# Side-chain swaps in a nanobody against a bacterial YjzC family protein

The target was a bacterial YjzC family protein: MATGVQEFKTGEKCETKGNYAFVRYVDNPQTPLPTINERNIPLDKGDTFPPIKSQNRAAWWRLT

The starting nanobody, numbered sequentially along its chain, was: EVQVVESGGGLVQPGGSLRLSCAASGFSSTSIILFMAWYRQAPGNQHERVAIINFEGFAMYRDSVKGRFTISRDNAKNTGYLQMNSLKSEDTAVYYCATILSSIEDYLLLFYYWGQGTQVTVSS

In silico complex, binder last:
């Protein structure tokens, strides 16, 4: 990955269709990590970036 | 080998309801079914994703179906469902189920497996 990869926060609108990976929680602590089932999600343009639902926590996402 | 089979399509009047089912089988025990999704394609149009649900039940929907369609899955049966309420003529399409998997070795590498589709027709 090149430096400067853009990250997107829970609640923002997705502008580029693709598979997005969990980077980190918005808040601290950074534990527990999401389950493997929550570490990525395919999104379409116009979708809202989701939280990590199992923890009810906002997250930063990046396009993979 | 992997099989994905849709069912539950049919003819219905505007305002009616249908429930689609998606049965998935033949997956390796090392594979994880991360997502089940429904796509649709009307004649002359590109296919579009209608809904997606992850393993833990979190779902996202296309705006045009929010509040009318509900996706769900039964992980014990590897089966997904699309409950379609308040159907409109613009919902007429072939509906395709996709099962979306990753390997245990690279959860970011996704593989799509498609069914053959089930016709939904909404007309008076």
């Amino acid at each position: 990955m090149a430096t400067g990869v853009q990250e997107f926060k829970t609640g923002e609108k997705c502008e580029t269709k693709g598979n997005y990976a969990f980077v980190r929680y918005v808040d601290n602590p950074q534990t527990p990590l999401p389950t493997i089932n929550e570490r990525n999600i395919p999104l379409d343009k116009g979708d809202t970036f989701p939280p990590i639902k199992s923890q009810n926590r906002a997250a930063w996402w990046r396009l993979t | 080998e992997v099989q994905v089979v849709e069912s539950g399509g049919g003819l219905v009047q505007p305002g009616g309801s249908l429930r689609l089912s998606c049965a998935a089988s033949g997956f390796s025990s090392t594979s994880i079914i991360l997502f089940m999704a429904w796509y649709r394609q009307a004649p002359g149009n590109q296919h579009e994703r209608v809904a997606i649900i992850n393993f833990e039940g979190f779902a996202m929907y296309r705006d045009s179906v929010k509040g009318r369609f509900t996706i769900s899955r039964d992980n014990a049966k590897n089966t997904g469902y699309l409950q379609m309420n308040s159907l409109k003529s613009e919902d007429t399409a072939v509906y395709y189920c996709a099962t979306i998997l990753s390997s245990i070795e690279d959860y970011l590498l996704l593989f799509y497996y498609w069914g053959q589709g089930t016709q939904v027709t909404v007309s008076s």

All structures and binding effects described here were computed rather than measured.

## 1. N54D

The first mutant carried N54D in the binder's CDR2, where Asn54 had only grazed target Asn37 and Glu38. It was predicted to bind far worse than the starting design and yielded no reliable pose. Aspartate has nearly the shape of asparagine, so the likely costs were a lost hydrogen-bond donor and a new negative charge near Glu38.

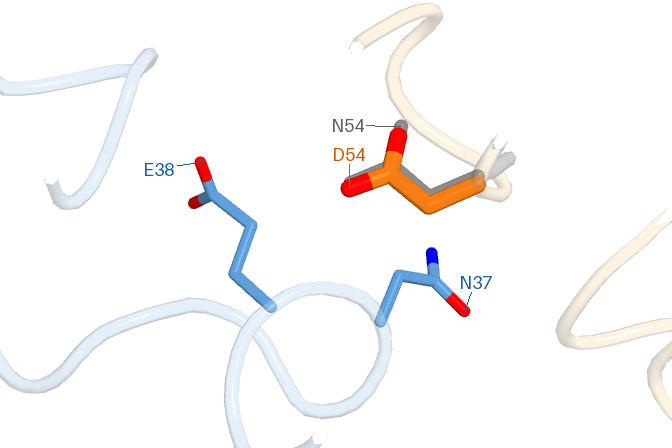
N54D overlaid on the earlier pose, with the old side chain gray, the new one orange, and target Asn37 and Glu38 blue. Here and below, any dashes link polar atoms that lie close in one sampled model; the text counts only contacts that most of the models share.

## 2. L110A

In CDR3, L110A shortened a leucine that rested on target Asn19 and Pro42. Predicted binding was much worse, and the complex could not be modelled with confidence. Alanine's single methyl group was probably too small to cover the proline ring.

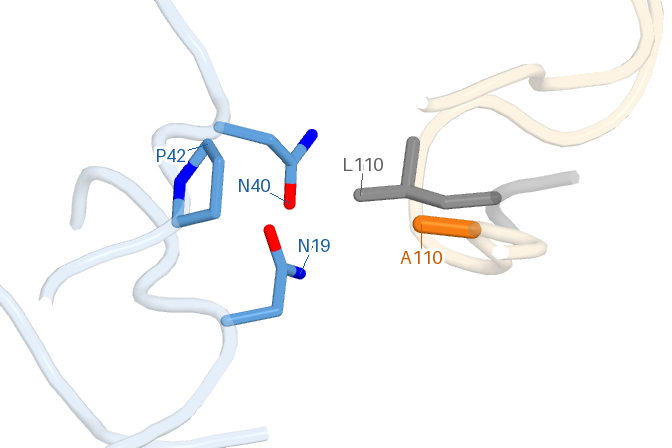
L110A beside target Asn19, Asn40 and Pro42.

## 3. F35L

The swap F35L replaced a CDR1 phenylalanine that lay against target Ile41 and Pro42. This mutant was predicted to bind far worse, and its placement was uncertain. Because leucine is also nonpolar, the result suggested that this patch needed the size or flat face of the ring.

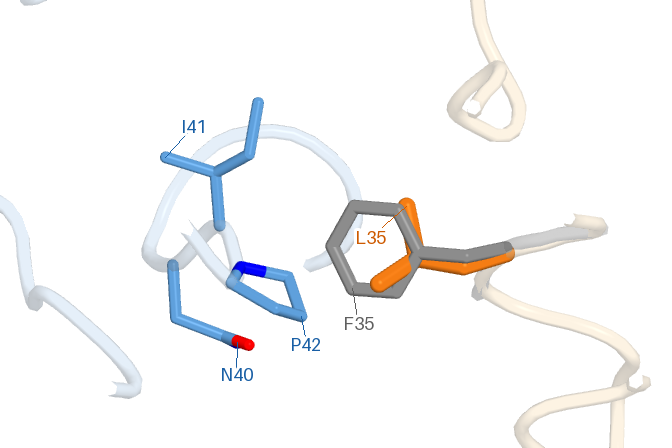
F35L overlaid on the earlier pose, with target Asn40, Ile41 and Pro42.

## 4. N54M

N54M put methionine in place of binder Asn54, which lightly touched target Asn37 and Glu38. The mutant was predicted to bind worse. No dependable pose emerged, but a loss without added charge suggested that the small polar amide itself mattered.

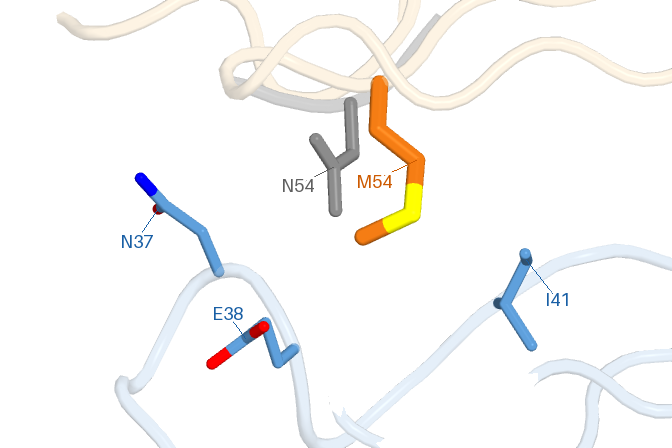
N54M near target Asn37, Glu38 and Ile41.

## 5. F35E

With F35E, glutamate replaced the binder ring that covered target Ile41 and Pro42. Binding was computed to be far worse, with no trustworthy pose. A carboxylate is costly to strip of water, and these nonpolar side chains presumably offered little in return.

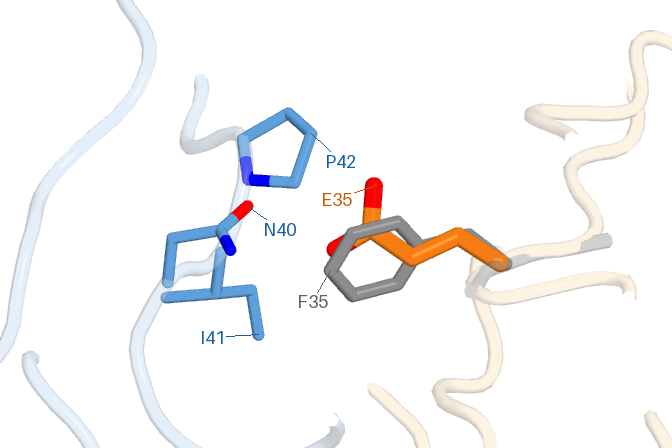
F35E superimposed on the earlier pose, with target Asn40, Ile41 and Pro42.

## 6. I32R

I32R introduced arginine in CDR1, where Ile32 had no consistent contact with the target. Predicted to bind better, this mutant replaced the starting sequence as the working design. Arg32 only brushed target Ile36 and Asn37, so contacts explained little, although a long polar side chain may have suited the edge of the interface.

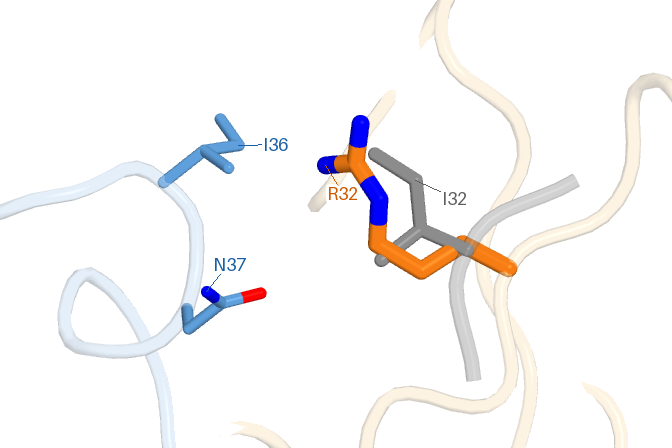
I32R beside target Ile36 and Asn37.

## 7. E56Y

The CDR2 swap E56Y removed a glutamate that hydrogen-bonded to target Thr35 and Asn37 while lying near the like-charged Glu38. The prediction was for far worse binding than the working design, and no pose was convincing. Any relief of repulsion was probably outweighed by losing the carboxylate's hydrogen bonds.

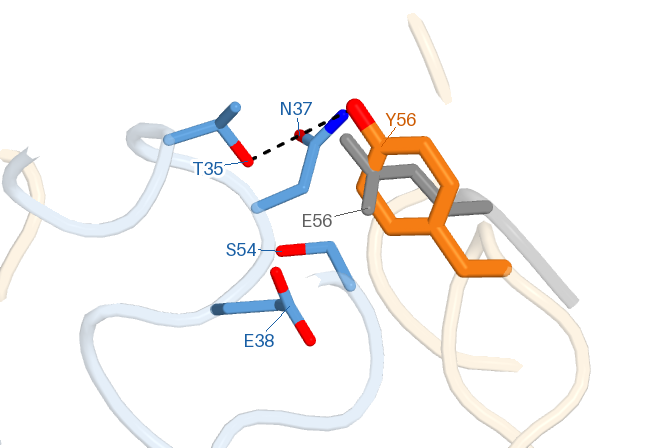
E56Y among target Thr35, Asn37, Glu38 and Ser54.

## 8. F55L

F55L exchanged the CDR2 phenylalanine resting on target Asn37 for leucine. The mutant was predicted to bind better, and the swap was kept. Leu55 leaned on the same residue, leaving the gain unexplained by contacts; perhaps a smaller group fitted more easily against the target helix.

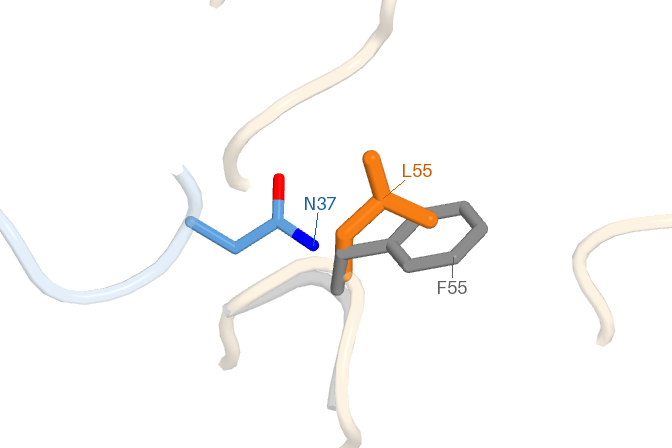
F55L next to target Asn37.

## 9. M60V

In M60V, valine replaced a CDR2 methionine that touched target Ile41, Leu43 and Pro50. Modelled binding became much worse, and the binder could not be placed reliably. Short, branched valine probably could not span this hydrophobic patch as flexible methionine had.

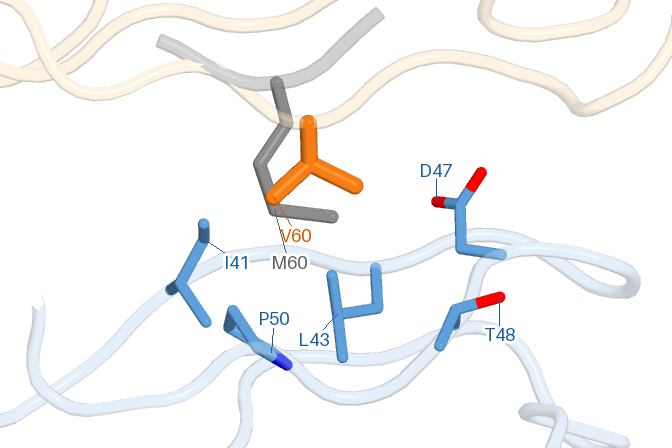
M60V with target Ile41, Leu43, Asp47, Thr48 and Pro50.

## 10. I52F

I52F enlarged a CDR2 isoleucine that sat against target Pro42. This mutant was expected to bind far worse and gave no credible pose. Binder Phe35 and Leu110 already met the same proline, so there may have been no room for another ring.

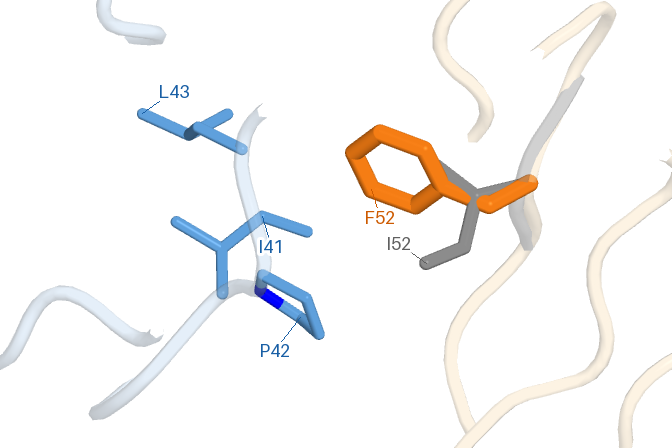
I52F overlaid on the earlier pose, with target Ile41, Pro42 and Leu43.

## 11. F58L

F58L substituted leucine for the CDR2 phenylalanine lying against target Lys53. Far worse binding was predicted, and the arrangement of the complex was left in doubt. The broad aromatic face probably supplied packing that leucine could not reproduce.

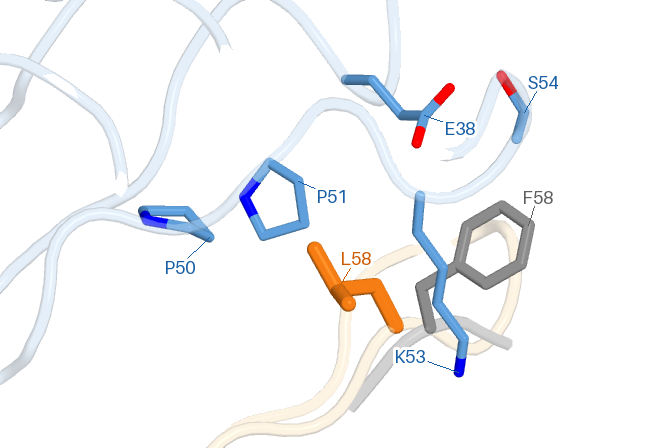
F58L amid target Glu38, Pro50, Pro51, Lys53 and Ser54.

## 12. E56D

E56D removed one methylene from binder Glu56, which both touched and hydrogen-bonded to target Thr35 and Asn37. The mutant was predicted to bind better and became the working design. Asp56 kept both hydrogen bonds and the packing against Asn37, and remained near target Glu38. The shorter side chain may have made those bonds at a lower cost in flexibility.

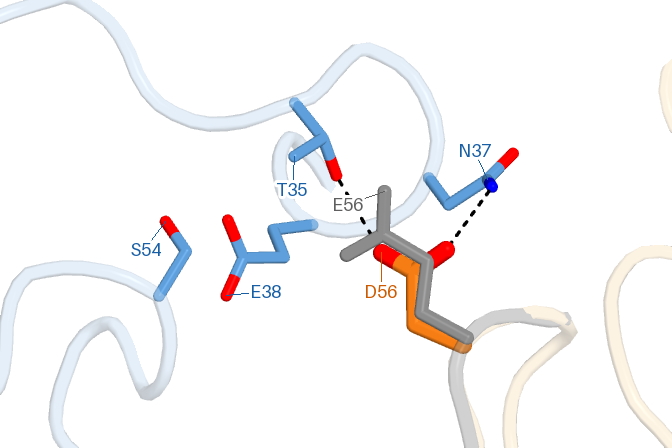
E56D among target Thr35, Asn37, Glu38 and Ser54.

## 13. L108R

L108R altered a CDR3 leucine that contacted target Ala21, Asn40 and Thr64 and hydrogen-bonded through its backbone to Asn19. Predicted binding was worse. Arg108 retained the backbone bond and the Thr64 contact but lost the other two, suggesting that compact leucine fitted these target strands more closely.

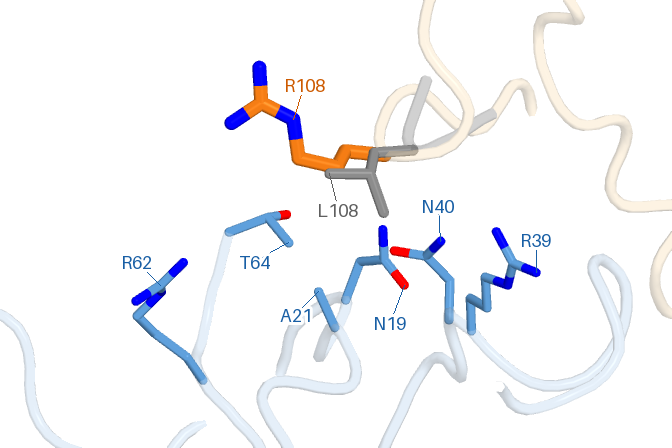
L108R with target Asn19, Ala21, Arg39, Asn40, Arg62 and Thr64.

## 14. L110Y

L110Y placed tyrosine where binder Leu110 met target Asn19 and Pro42. The result was a mutant predicted to bind far worse. Tyr110 kept both partners, but binder Phe58 lost a contact with target Ile41, and binder Tyr107 lost its backbone hydrogen bond to target Asn40. The ring may have shifted the binder; together with the alanine result, this implied a site sized for leucine.

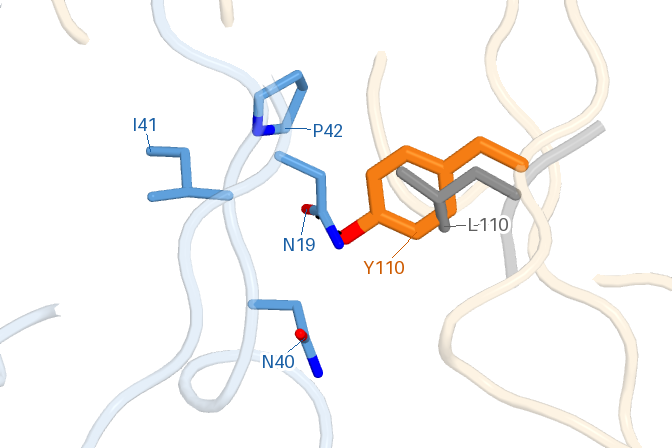
L110Y beside target Asn19, Asn40, Ile41 and Pro42.

## 15. F35E

F35E was tried again, now alongside I32R, F55L and E56D, with binder Phe35 still covering target Ile41 and Pro42 beforehand. Again the mutant was predicted to bind far worse and lacked a reliable pose. The gains elsewhere apparently could not offset a charge on this nonpolar patch.

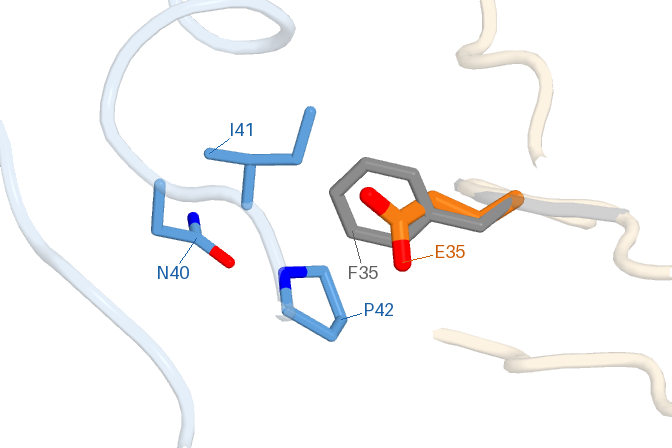
F35E overlaid on the working design's pose, with target Asn40, Ile41 and Pro42.

## 16. D56L

D56L put leucine in place of the binder aspartate that hydrogen-bonded to target Thr35 and Asn37. Computed binding was much worse. Leu56 touched target Asn37 and Glu38 but made neither bond, and binder Arg32 also lost a hydrogen bond it had by then formed with Asn37. As with tyrosine, added bulk seemed a poor substitute for the carboxylate's bonds.

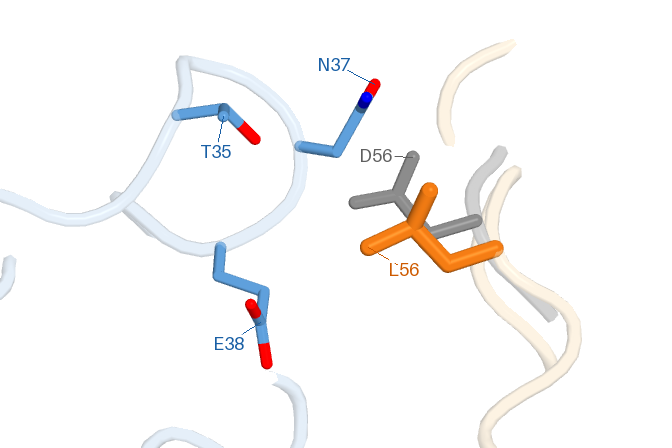
D56L near target Thr35, Asn37 and Glu38.

## 17. Y107K

Y107K replaced a CDR3 tyrosine that lay on target Ile36 and Arg39 and made a backbone hydrogen bond to Asn40. The mutant was predicted to bind far worse. Lys107 kept only the Ile36 contact, probably because it lacked the ring's surface and was repelled by Arg39.

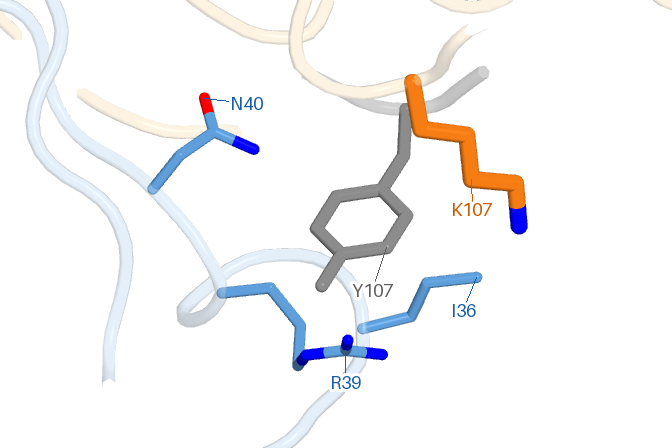
Y107K beside target Ile36, Arg39 and Asn40.

## 18. L34Q

In CDR1, L34Q exchanged a leucine touching target Asn37 for glutamine. Better binding was predicted, and the swap joined the working design. Gln34 hydrogen-bonded to target Asn40, which binder Phe35 now also touched. These gains apparently outweighed the loss of binder Tyr107's backbone bond to Asn40 and of binder Leu108's contact with target Ala21.

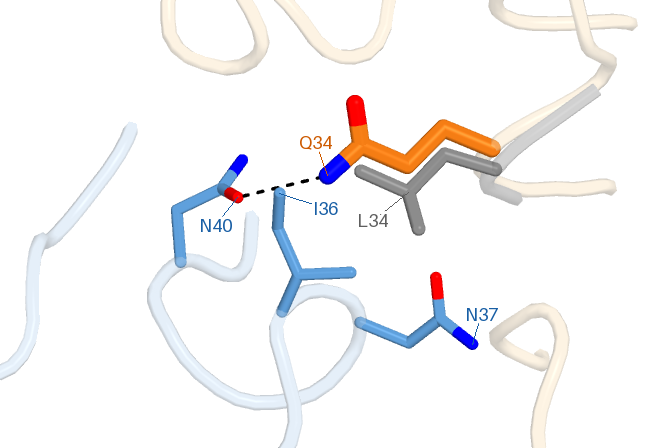
L34Q with target Ile36, Asn37 and Asn40.

## The final design and the target's preferences

The best design combined I32R, L34Q, F55L and E56D. It had a confidently modelled interface and was predicted to bind far better than the starting nanobody.

Its sequence was: EVQVVESGGGLVQPGGSLRLSCAASGFSSTSRIQFMAWYRQAPGNQHERVAIINLDGFAMYRDSVKGRFTISRDNAKNTGYLQMNSLKSEDTAVYYCATILSSIEDYLLLFYYWGQGTQVTVSS

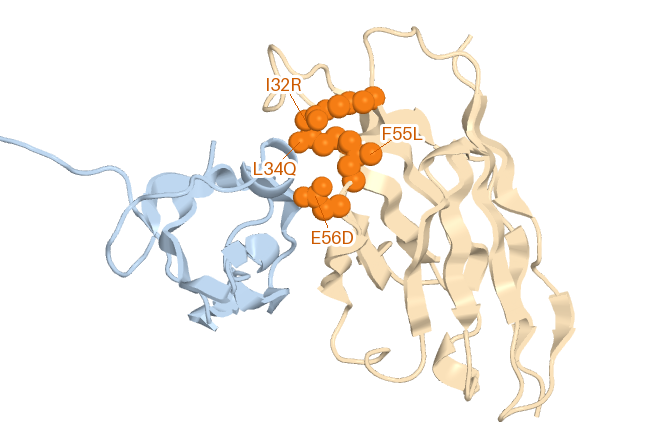
The final complex, with the target pale blue, the binder pale orange, and side chains that differ from the start as orange spheres.

The predictions favored a closely fitted hydrophobic core around target Ile41 and Pro42. On the binder, this meant aromatic Phe35 and Phe58, medium-sized aliphatic Ile52 and Leu110, and long, flexible Met60. Binder Tyr107 and Leu108 extended the packing onto the target's helix and strands. Framework Arg49, which was never varied, added a salt bridge to target Asp47 and a hydrogen bond to the Pro42 backbone.

Around target Thr35, Asn37 and Asn40, the predictions favored hydrogen-bonding partners: binder Arg32, Gln34, Asp56 and Asn54, the last bonded to the backbone of target Asn37 in the final model. Leucine was preferred to phenylalanine at neighboring binder position 55. They disfavored shrinking or enlarging the core residues, introducing the charges tried at binder positions 35, 54, 107 and 108, and trading the polar groups at 54 and 56 for hydrophobic bulk.